# Shaping a nanobody against a Rhizobium putative quinol monooxygenase

A protein surface that mixes nonpolar side chains with charged groups poses a chemical problem: a binder must cover the former while leaving the latter with water or a suitable partner. Such a site, built from helices, strands and loops on a putative quinol monooxygenase from Rhizobium, was the target for a nanobody. All structures and effects described here came from computation, not from experiment.

Target sequence, possibly a single domain: MVRLKIHPGKLDEFKRIAADSIRVAREKDTGTIRYDIFLNDNETEAVVYEEFANPAARLEHLANLDGNVAGMLAIVDMQAVVSF

Starting nanobody: QVQLQESGGGLVQAGGSLRLTCALSERSSSIYNLGWFRQPPGKEREFVASLVVKDGITHYTDSVKGRFTISRDNAENTLYLQMNSLKTEDTAVYYCAAFDINVLNGLNGYSYWGQGTQVTVSS

Backbone model:
Amino acid sequence: MVRLKIHPGKLDEFKRIAADSIRVAREKDTGTIRYDIFLNDNETEAVVYEEFANPAARLEHLANLDGNVAGMLAIVDMQAVVSF
Amino acid sequence: QVQLQESGGGLVQAGGSLRLTCALSERSSSIYNLGWFRQPPGKEREFVASLVVKDGITHYTDSVKGRFTISRDNAENTLYLQMNSLKTEDTAVYYCAAFDINVLNGLNGYSYWGQGTQVTVSS
């Protein structure tokens, strides 16, 4: 689980990148078991739930996201989160 | 383990320019992004610019677009931030950072951080 704090004024961009990232995981990933993104009630923070079959599946997922990783990192603050 | 070292900070007049340099101690194929952050006096650390290692695509925070340029040497162990048209609001400690896809626990957006270099813009 990864917690994100969305930069002020970047919600619409966040939603576009998030929607595209979910589509990429569904359409291109072969070993991604779960990839879900949830906004809190006031849409200032998000939680990403991700589960991969193995370490290679995670690397495949990051490669398929391509520029979406960098685009997301530019508009959020990512908090350290331990896997559950 | 990658160590990052910033240099090039200093005192500069508003409207002036500075070039920050970040030396990385080694290459790693697992580093996907390189970035610059800054911490203004009394404020939290904020994103400035990033560069995707694979294809060189860049991102900038809105307040620096058109004034700052992130770049990387062909030697690929050095990250730069060219800062033009500096404003007093750009005064901050500047940090370089690297995102390593293999660093899973304790992640704070980016995995490795430099010690920072002070930039002071006077009016």
């Amino acid at each position: 689980m990864v917690r994100l704090k969305i930069h002020p004024g970047k919600l619409d961009e966040f939603k576009r990148i998030a929607a595209d990232s979910i589509r990429v995981a569904r359409e291109k990933d072969t070993g991604t078991i779960r990839y879900d993104i949830f906004l809190n009630d006031n849409e200032t923070e998000a939680v990403v739930y991700e589960e991969f079959a193995n370490p290679a599946a995670r690397l495949e997922h990051l490669a398929n996201l391509d520029g979406n990783v960098a685009g997301m990192l530019a508009i959020v603050d990512m908090q350290a989160v331990v896997s559950f | 383990q990658v160590q990052l070292q910033e240099s090039g900070g200093g005192l500069v007049q508003a409207g002036g320019s500075l070039r920050l340099t970040c030396a990385l101690s080694e290459r790693s194929s697992s580093i996907y992004n390189l970035g610059w952050f800054r911490q203004p006096p009394g404020k939290e650390r904020e994103f400035v610019a990033s560069l995707v290692v694979k294809d060189g695509i860049t991102h900038y925070t809105d307040s620096v677009k058109g004034r700052f340029t992130i770049s990387r040497d062909n030697a690929e162990n050095t990250l730069y931030l060219q800062m033009n048209s500096l404003k007093t609001e750009d005064t901050a400690v500047y940090y370089c950072a690297a995102f390593d896809i293999n660093v899973l626990n304790g992640l704070n957006g980016y995995s490795y951080w430099g010690q920072g270099t002070q930039v002071t813009v006077s009016s």

Numbering runs sequentially along each chain, with no antibody scheme, and residues belong to the nanobody unless labelled as the target's. Initially, CDR3 residues I101 and L104 lay against the target helix bearing R58, L59 and L62. N33, F47, H59 and F99 covered target A70, G71, L73 and A74, while K54 and D62 formed salt bridges with target D66 and K10, respectively. Each variant was made from and compared with the working design, the best one so far.

## Y32F/G106L/Y110D

In CDR1, Y32 rested on target L62, while G106 and Y110 in CDR3 grazed target A80 and L73, respectively. Predicted binding was much weaker. The variant had no reliable pose, and the loss could not be assigned to any one edit.

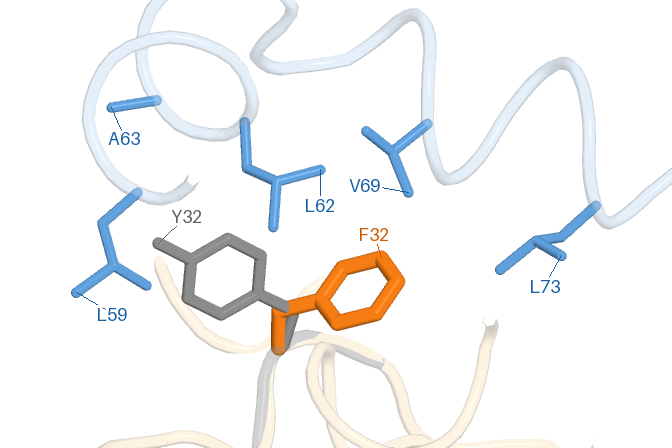
Y32F laid onto the earlier pose near target L62, V69 and L73, with the old side chain gray, the new one orange and target residues blue. Throughout, dashed lines are the polar contacts of just the one model drawn; the text goes by what most predictions agree on, which may be fewer bonds.

## Y110F

This edit removed only the hydroxyl of Y110, which lightly touched target L73. It was predicted to impair binding severely, leaving no dependable pose. So faint a contact did not explain the loss; the hydroxyl may have helped organize CDR3.

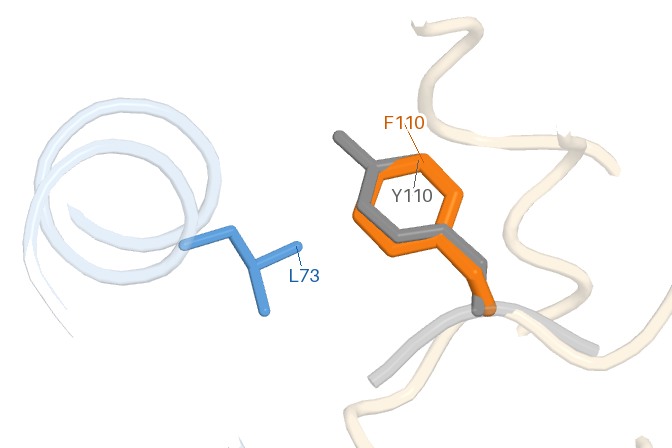
Y110F laid onto the earlier pose beside target L73.

## L107F

L107 in CDR3 had no consistent contact with the target. With phenylalanine there, predicted binding was stronger. The ring settled against target A80, probably reaching nonpolar surface that leucine could not cover. L107F entered the working design.

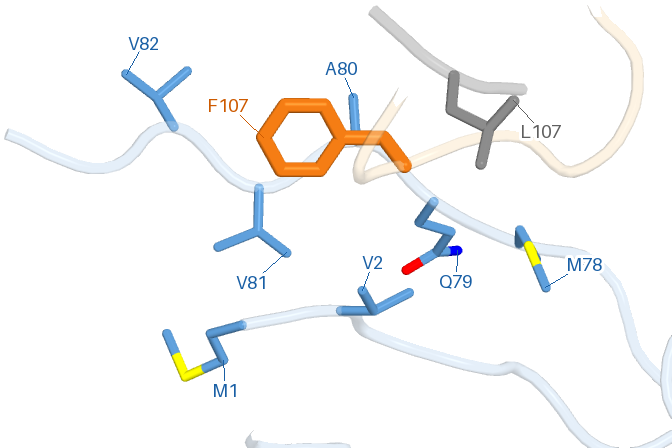
L107F near target V2, M78, A80 and V81.

## V103L

V103, also in CDR3, made no lasting target contact. Lengthening it left predicted binding about the same. Leucine merely brushed target R58, apparently burying too little to matter, and valine stayed.

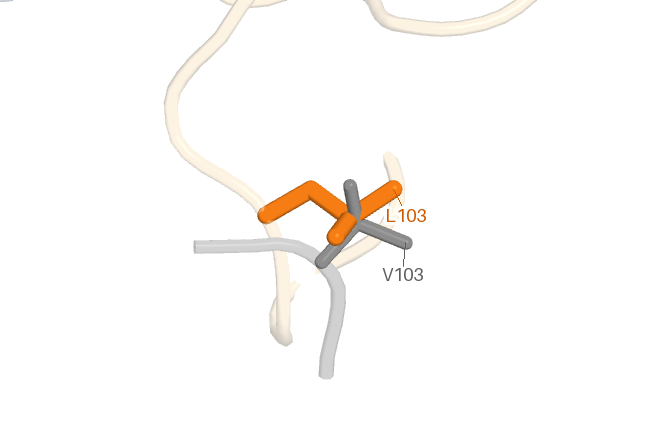
V103L, with no target residue close enough to be drawn.

## N105Y

N105 was another CDR3 residue without a regular partner on the target. Tyrosine was predicted to impair binding. It made only glancing contacts with target E50, R58 and V81, while the pose shifted and L104 came off target R58. The ring seemed to cost an existing contact without finding a firm seat.

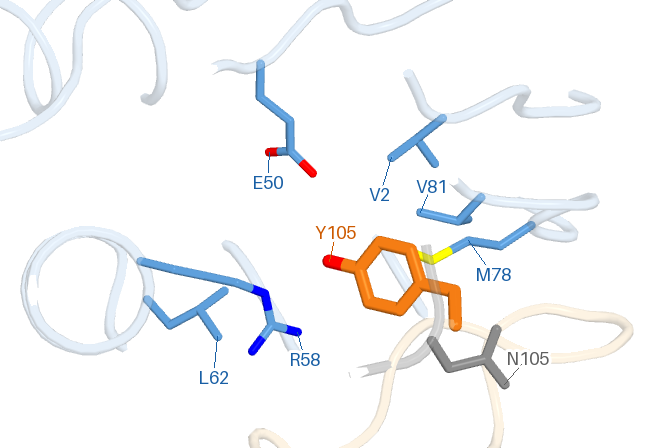
N105Y near target E50, R58 and V81.

## V52T/I101L/F107L

V52 in CDR2 skimmed target A70, and F107 lay on target A80. I101 covered target L59 and L62 and made a backbone hydrogen bond to target R58. Predicted binding was essentially unchanged.

T52 still skimmed target A70, L107 lost steady contact, and L101 kept its partners except target L59. Y32 gained a hydrogen bond to the target A70 backbone, which may have offset the losses. None of the edits was kept.

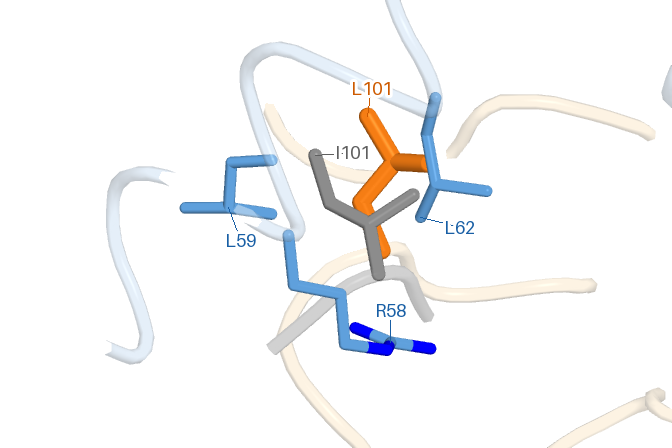
I101L beside target R58, L59 and L62.

## Y32F/I57N/F99N

In the working design, Y32 now hydrogen-bonded to the target D66 backbone and lay over target V69 and A70. F99 also covered target V69, while I57 in CDR2 had no steady contact. Together the edits made predicted binding far weaker, and no credible pose emerged. Losing a hydroxyl and an aromatic ring at the same patch was a plausible cause, though the effects were not separated.

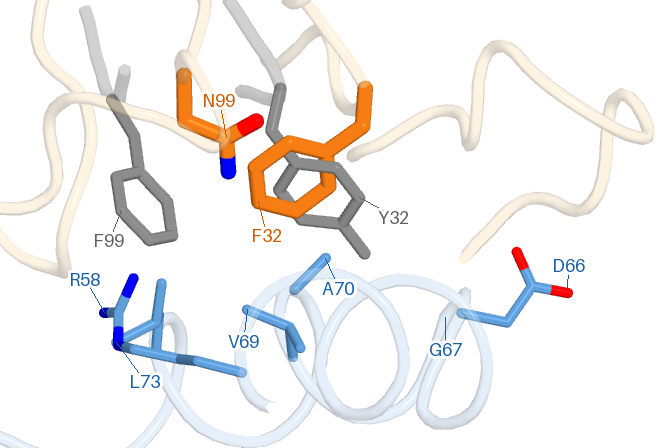
Y32F and F99N near target D66, V69, A70 and L73.

## V52Y/N102K

V52 and the CDR3 residue N102 made marginal contacts with target A70 and L59, respectively. The pair of edits had little effect on predicted binding.

Y52 hydrogen-bonded to target D66 and lay along target D66, G67 and A70, and K54 formed a salt bridge with target D66. However, H59 lost target A70 and K102 found no partner. Gains and losses may have cancelled, and the working design stood.

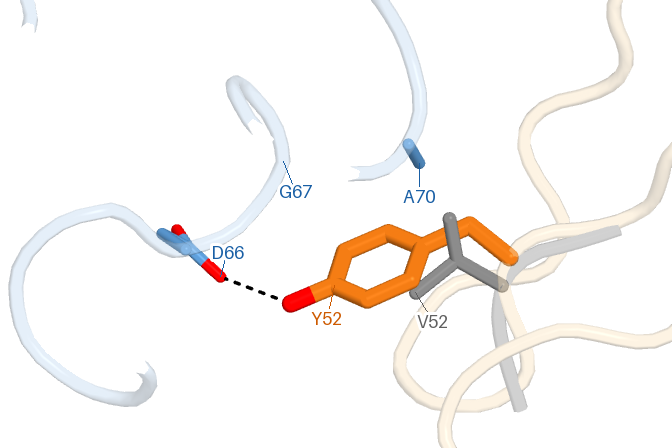
V52Y beside target D66, G67 and A70.

## Y32F

This single edit removed the hydroxyl from the tyrosine that bonded to the target D66 backbone and covered target V69 and A70. Predicted binding was weaker, and the pose became uncertain. Since phenylalanine kept the ring, the hydroxyl's hydrogen bond probably helped position the nanobody.

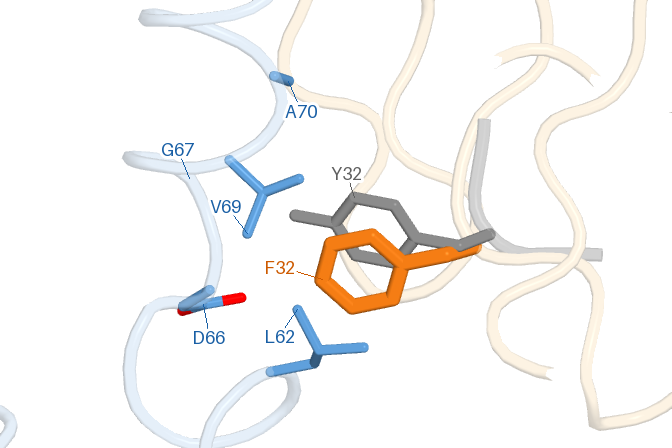
Y32F near target D66, V69 and A70.

## G109L

G109 in CDR3 just reached target M78. Leucine was predicted to impair binding greatly, and the variant could not be placed reliably. Glycine fits tight spaces and permits unusual backbone angles, either of which the loop may have needed here.

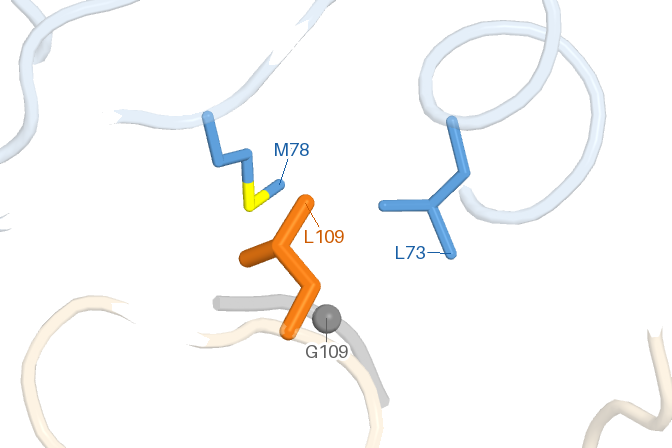
G109L laid onto the earlier pose near target L73 and M78.

## I101L/N102L

I101 lay on target L59 and L62 with its backbone bonded to target R58, while N102 only grazed target L59. The double edit was predicted to improve binding.

L101 kept target R58 and L62, and L102 took over target L59, a plausible gain from matching one nonpolar side chain with another. As in the earlier variant containing I101L, Y32 added a hydrogen bond to the target A70 backbone. Neither edit was tested alone, and both were carried forward.

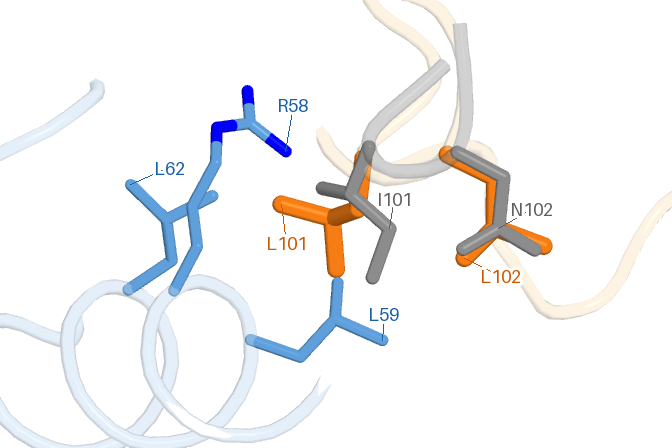
I101L and N102L against target R58, L59 and L62.

## L102D/N108G

L102 covered target L59, and N108 in CDR3 lightly touched target L73 and M78. Predicted binding became much weaker, with no trustworthy pose. A carboxylate would suit a leucine surface poorly, and glycine could have loosened the loop, so either edit might have been responsible.

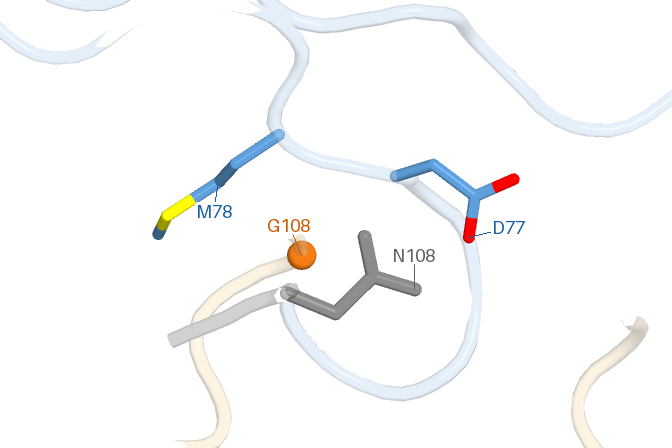
N108G near target D77 and M78.

## V103L

V103 still lacked a steady target contact in the updated working design. Once again, leucine made no appreciable difference to predicted binding. It brushed target R58, and N108 gained contact with target D77 and a hydrogen bond to the target V76 backbone. These additions brought no evident benefit, and the edit was set aside.

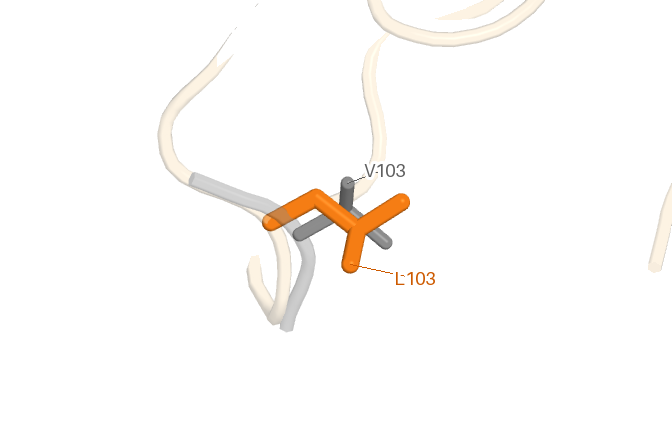
V103L, with no target residue near enough to appear.

## N105Y

N105 likewise remained without a consistent partner. Predicted binding was weaker with tyrosine in this background too. Y105 rested on target A80 and N108 on target D77, so the contacts did not explain the decline. The loop may have accommodated the ring at some cost.

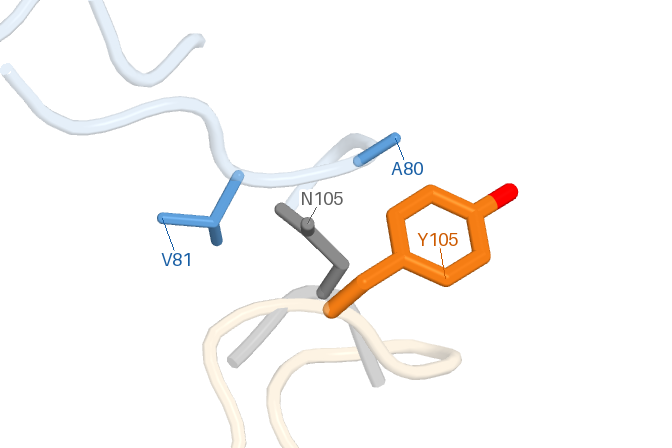
N105Y beside target A80 and V81.

## V52I/G109A

V52 and G109 sat at the fringes of target A70 and M78, respectively. These small enlargements were predicted to impair binding sharply, and no convincing pose was found. G109A was the likelier cause, given the result for G109L and the tolerance of other residues at 52, but it was not isolated.

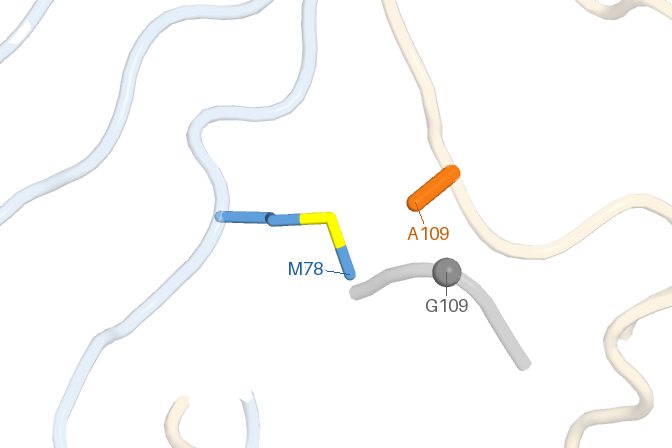
G109A near target M78.

## N33M

N33 in CDR1 made only slight contact with target A70 and L73. Methionine gave stronger predicted binding. It fitted against target A70, where a flexible nonpolar chain probably suited the surface better than an amide. N33M joined the working design, although D55 now lay near the like charge of target D66.

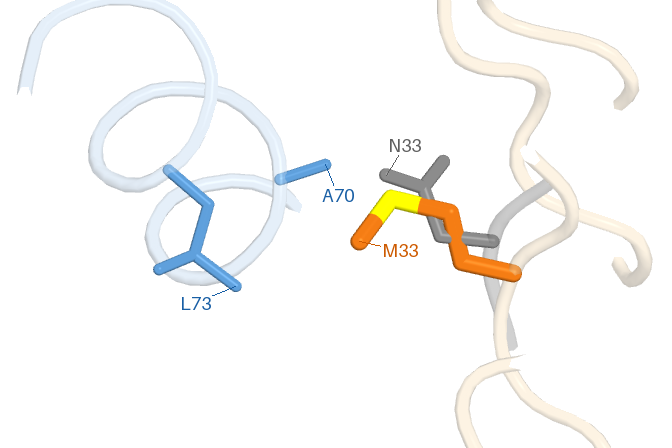
N33M beside target A70 and L73.

## L101P

L101 rested on target L62 and made a backbone hydrogen bond to target R58. Proline was predicted to impair binding. It preserved both contacts and added target L59, but Y32 lost its bond to the target A70 backbone. The rigid ring may have disturbed how the neighbouring CDR1 met the target.

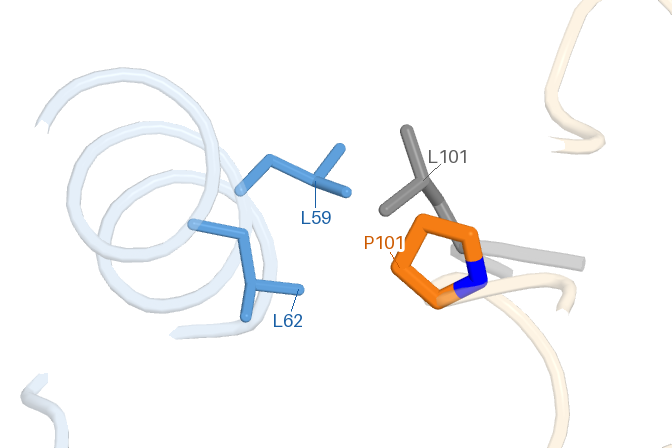
P101 of the L101P edit against target L59 and L62.

## V103L/L104P/N105Y

Of these consecutive residues, V103 grazed target R58, L104 lay against it, and N105 had no steady contact. Predicted binding was stronger.

P104 gave up its contact, but L103 made a backbone hydrogen bond to target R58, Y105 covered target V2 and M78, and L101 regained target L59. Alone in earlier backgrounds, V103L had been neutral and N105Y unfavorable. Proline may have reshaped the loop so that the tyrosine could seat, though L104P was never tested alone. All three edits were retained.

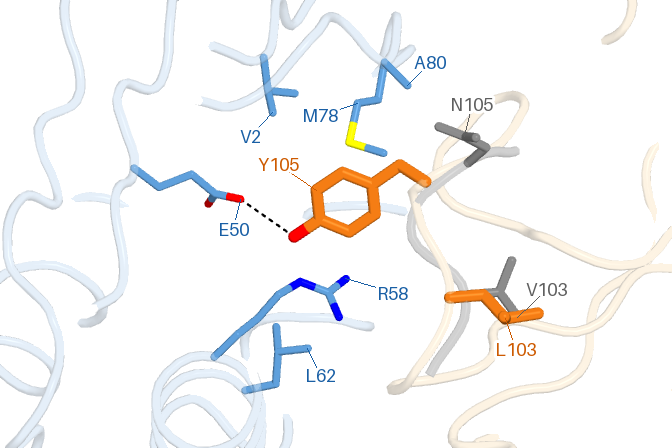
N105Y and V103L near target V2, E50, R58 and M78.

## Y32L/L102Y

Y32 bonded to the backbones of target D66 and A70 and covered target V69 and A70, while L102 lay on target L59. The edits together weakened predicted binding.

L32 kept only target V69. Y102 still covered target L59, but L101 lost it. New contacts from M33 to target L73 and K54 to target D66 evidently did not compensate. The missing tyrosine hydrogen bonds were a likely cause, consistent with Y32F, although L102Y may have contributed.

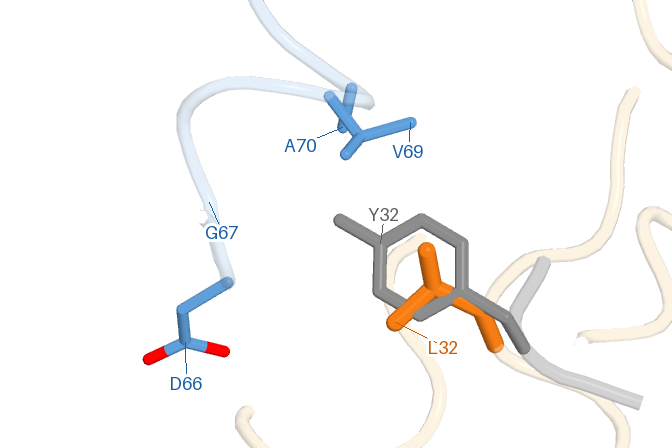
Y32L near target D66, V69 and A70.

## The resulting design

The best design overall carried N33M/I101L/N102L/V103L/L104P/N105Y/L107F. Its modelled interface was confident, and its predicted binding was much stronger than that of the starting nanobody.

Final sequence: QVQLQESGGGLVQAGGSLRLTCALSERSSSIYMLGWFRQPPGKEREFVASLVVKDGITHYTDSVKGRFTISRDNAENTLYLQMNSLKTEDTAVYYCAAFDLLLPYGFNGYSYWGQGTQVTVSS

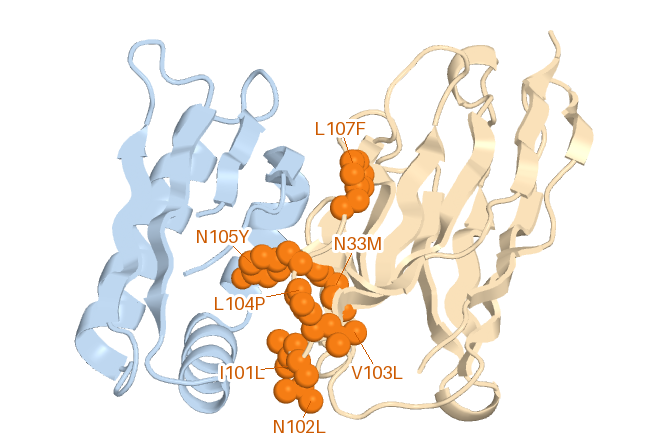
The whole final complex, with the target pale blue, the nanobody pale orange and side chains that differ from the start as orange spheres.

## What the predictions favored at this site

The predictions favored nonpolar coverage of the target helices, supported by hydrogen bonds involving the backbone. Position 32 called for tyrosine, whose ring covered target V69 and A70 and whose hydroxyl could reach target backbone atoms. Methionine suited position 33 over target A70. F47, H59 and F99 covered the rest of that patch, and D62 paired with target K10, although none of these was tested singly.

In CDR3, leucines at 101 and 102 matched target L59 and L62, while the backbone at 101 and 103 bonded to target R58. Y105 on target V2 and M78 was favored only together with L103 and P104, and N108 bonded to the target M78 backbone. Phenylalanine at 107 helped when introduced, although its contact with target A80 was not among the final interface's main contacts.

The predictions argued against removing the hydroxyl of Y32 or Y110, enlarging G109, or placing proline at 101. More tentatively, they disfavored polar or charged replacements for F99 and L102. Added contacts did not ensure stronger predicted binding, and residues that scarcely touched the target were not always safe to change.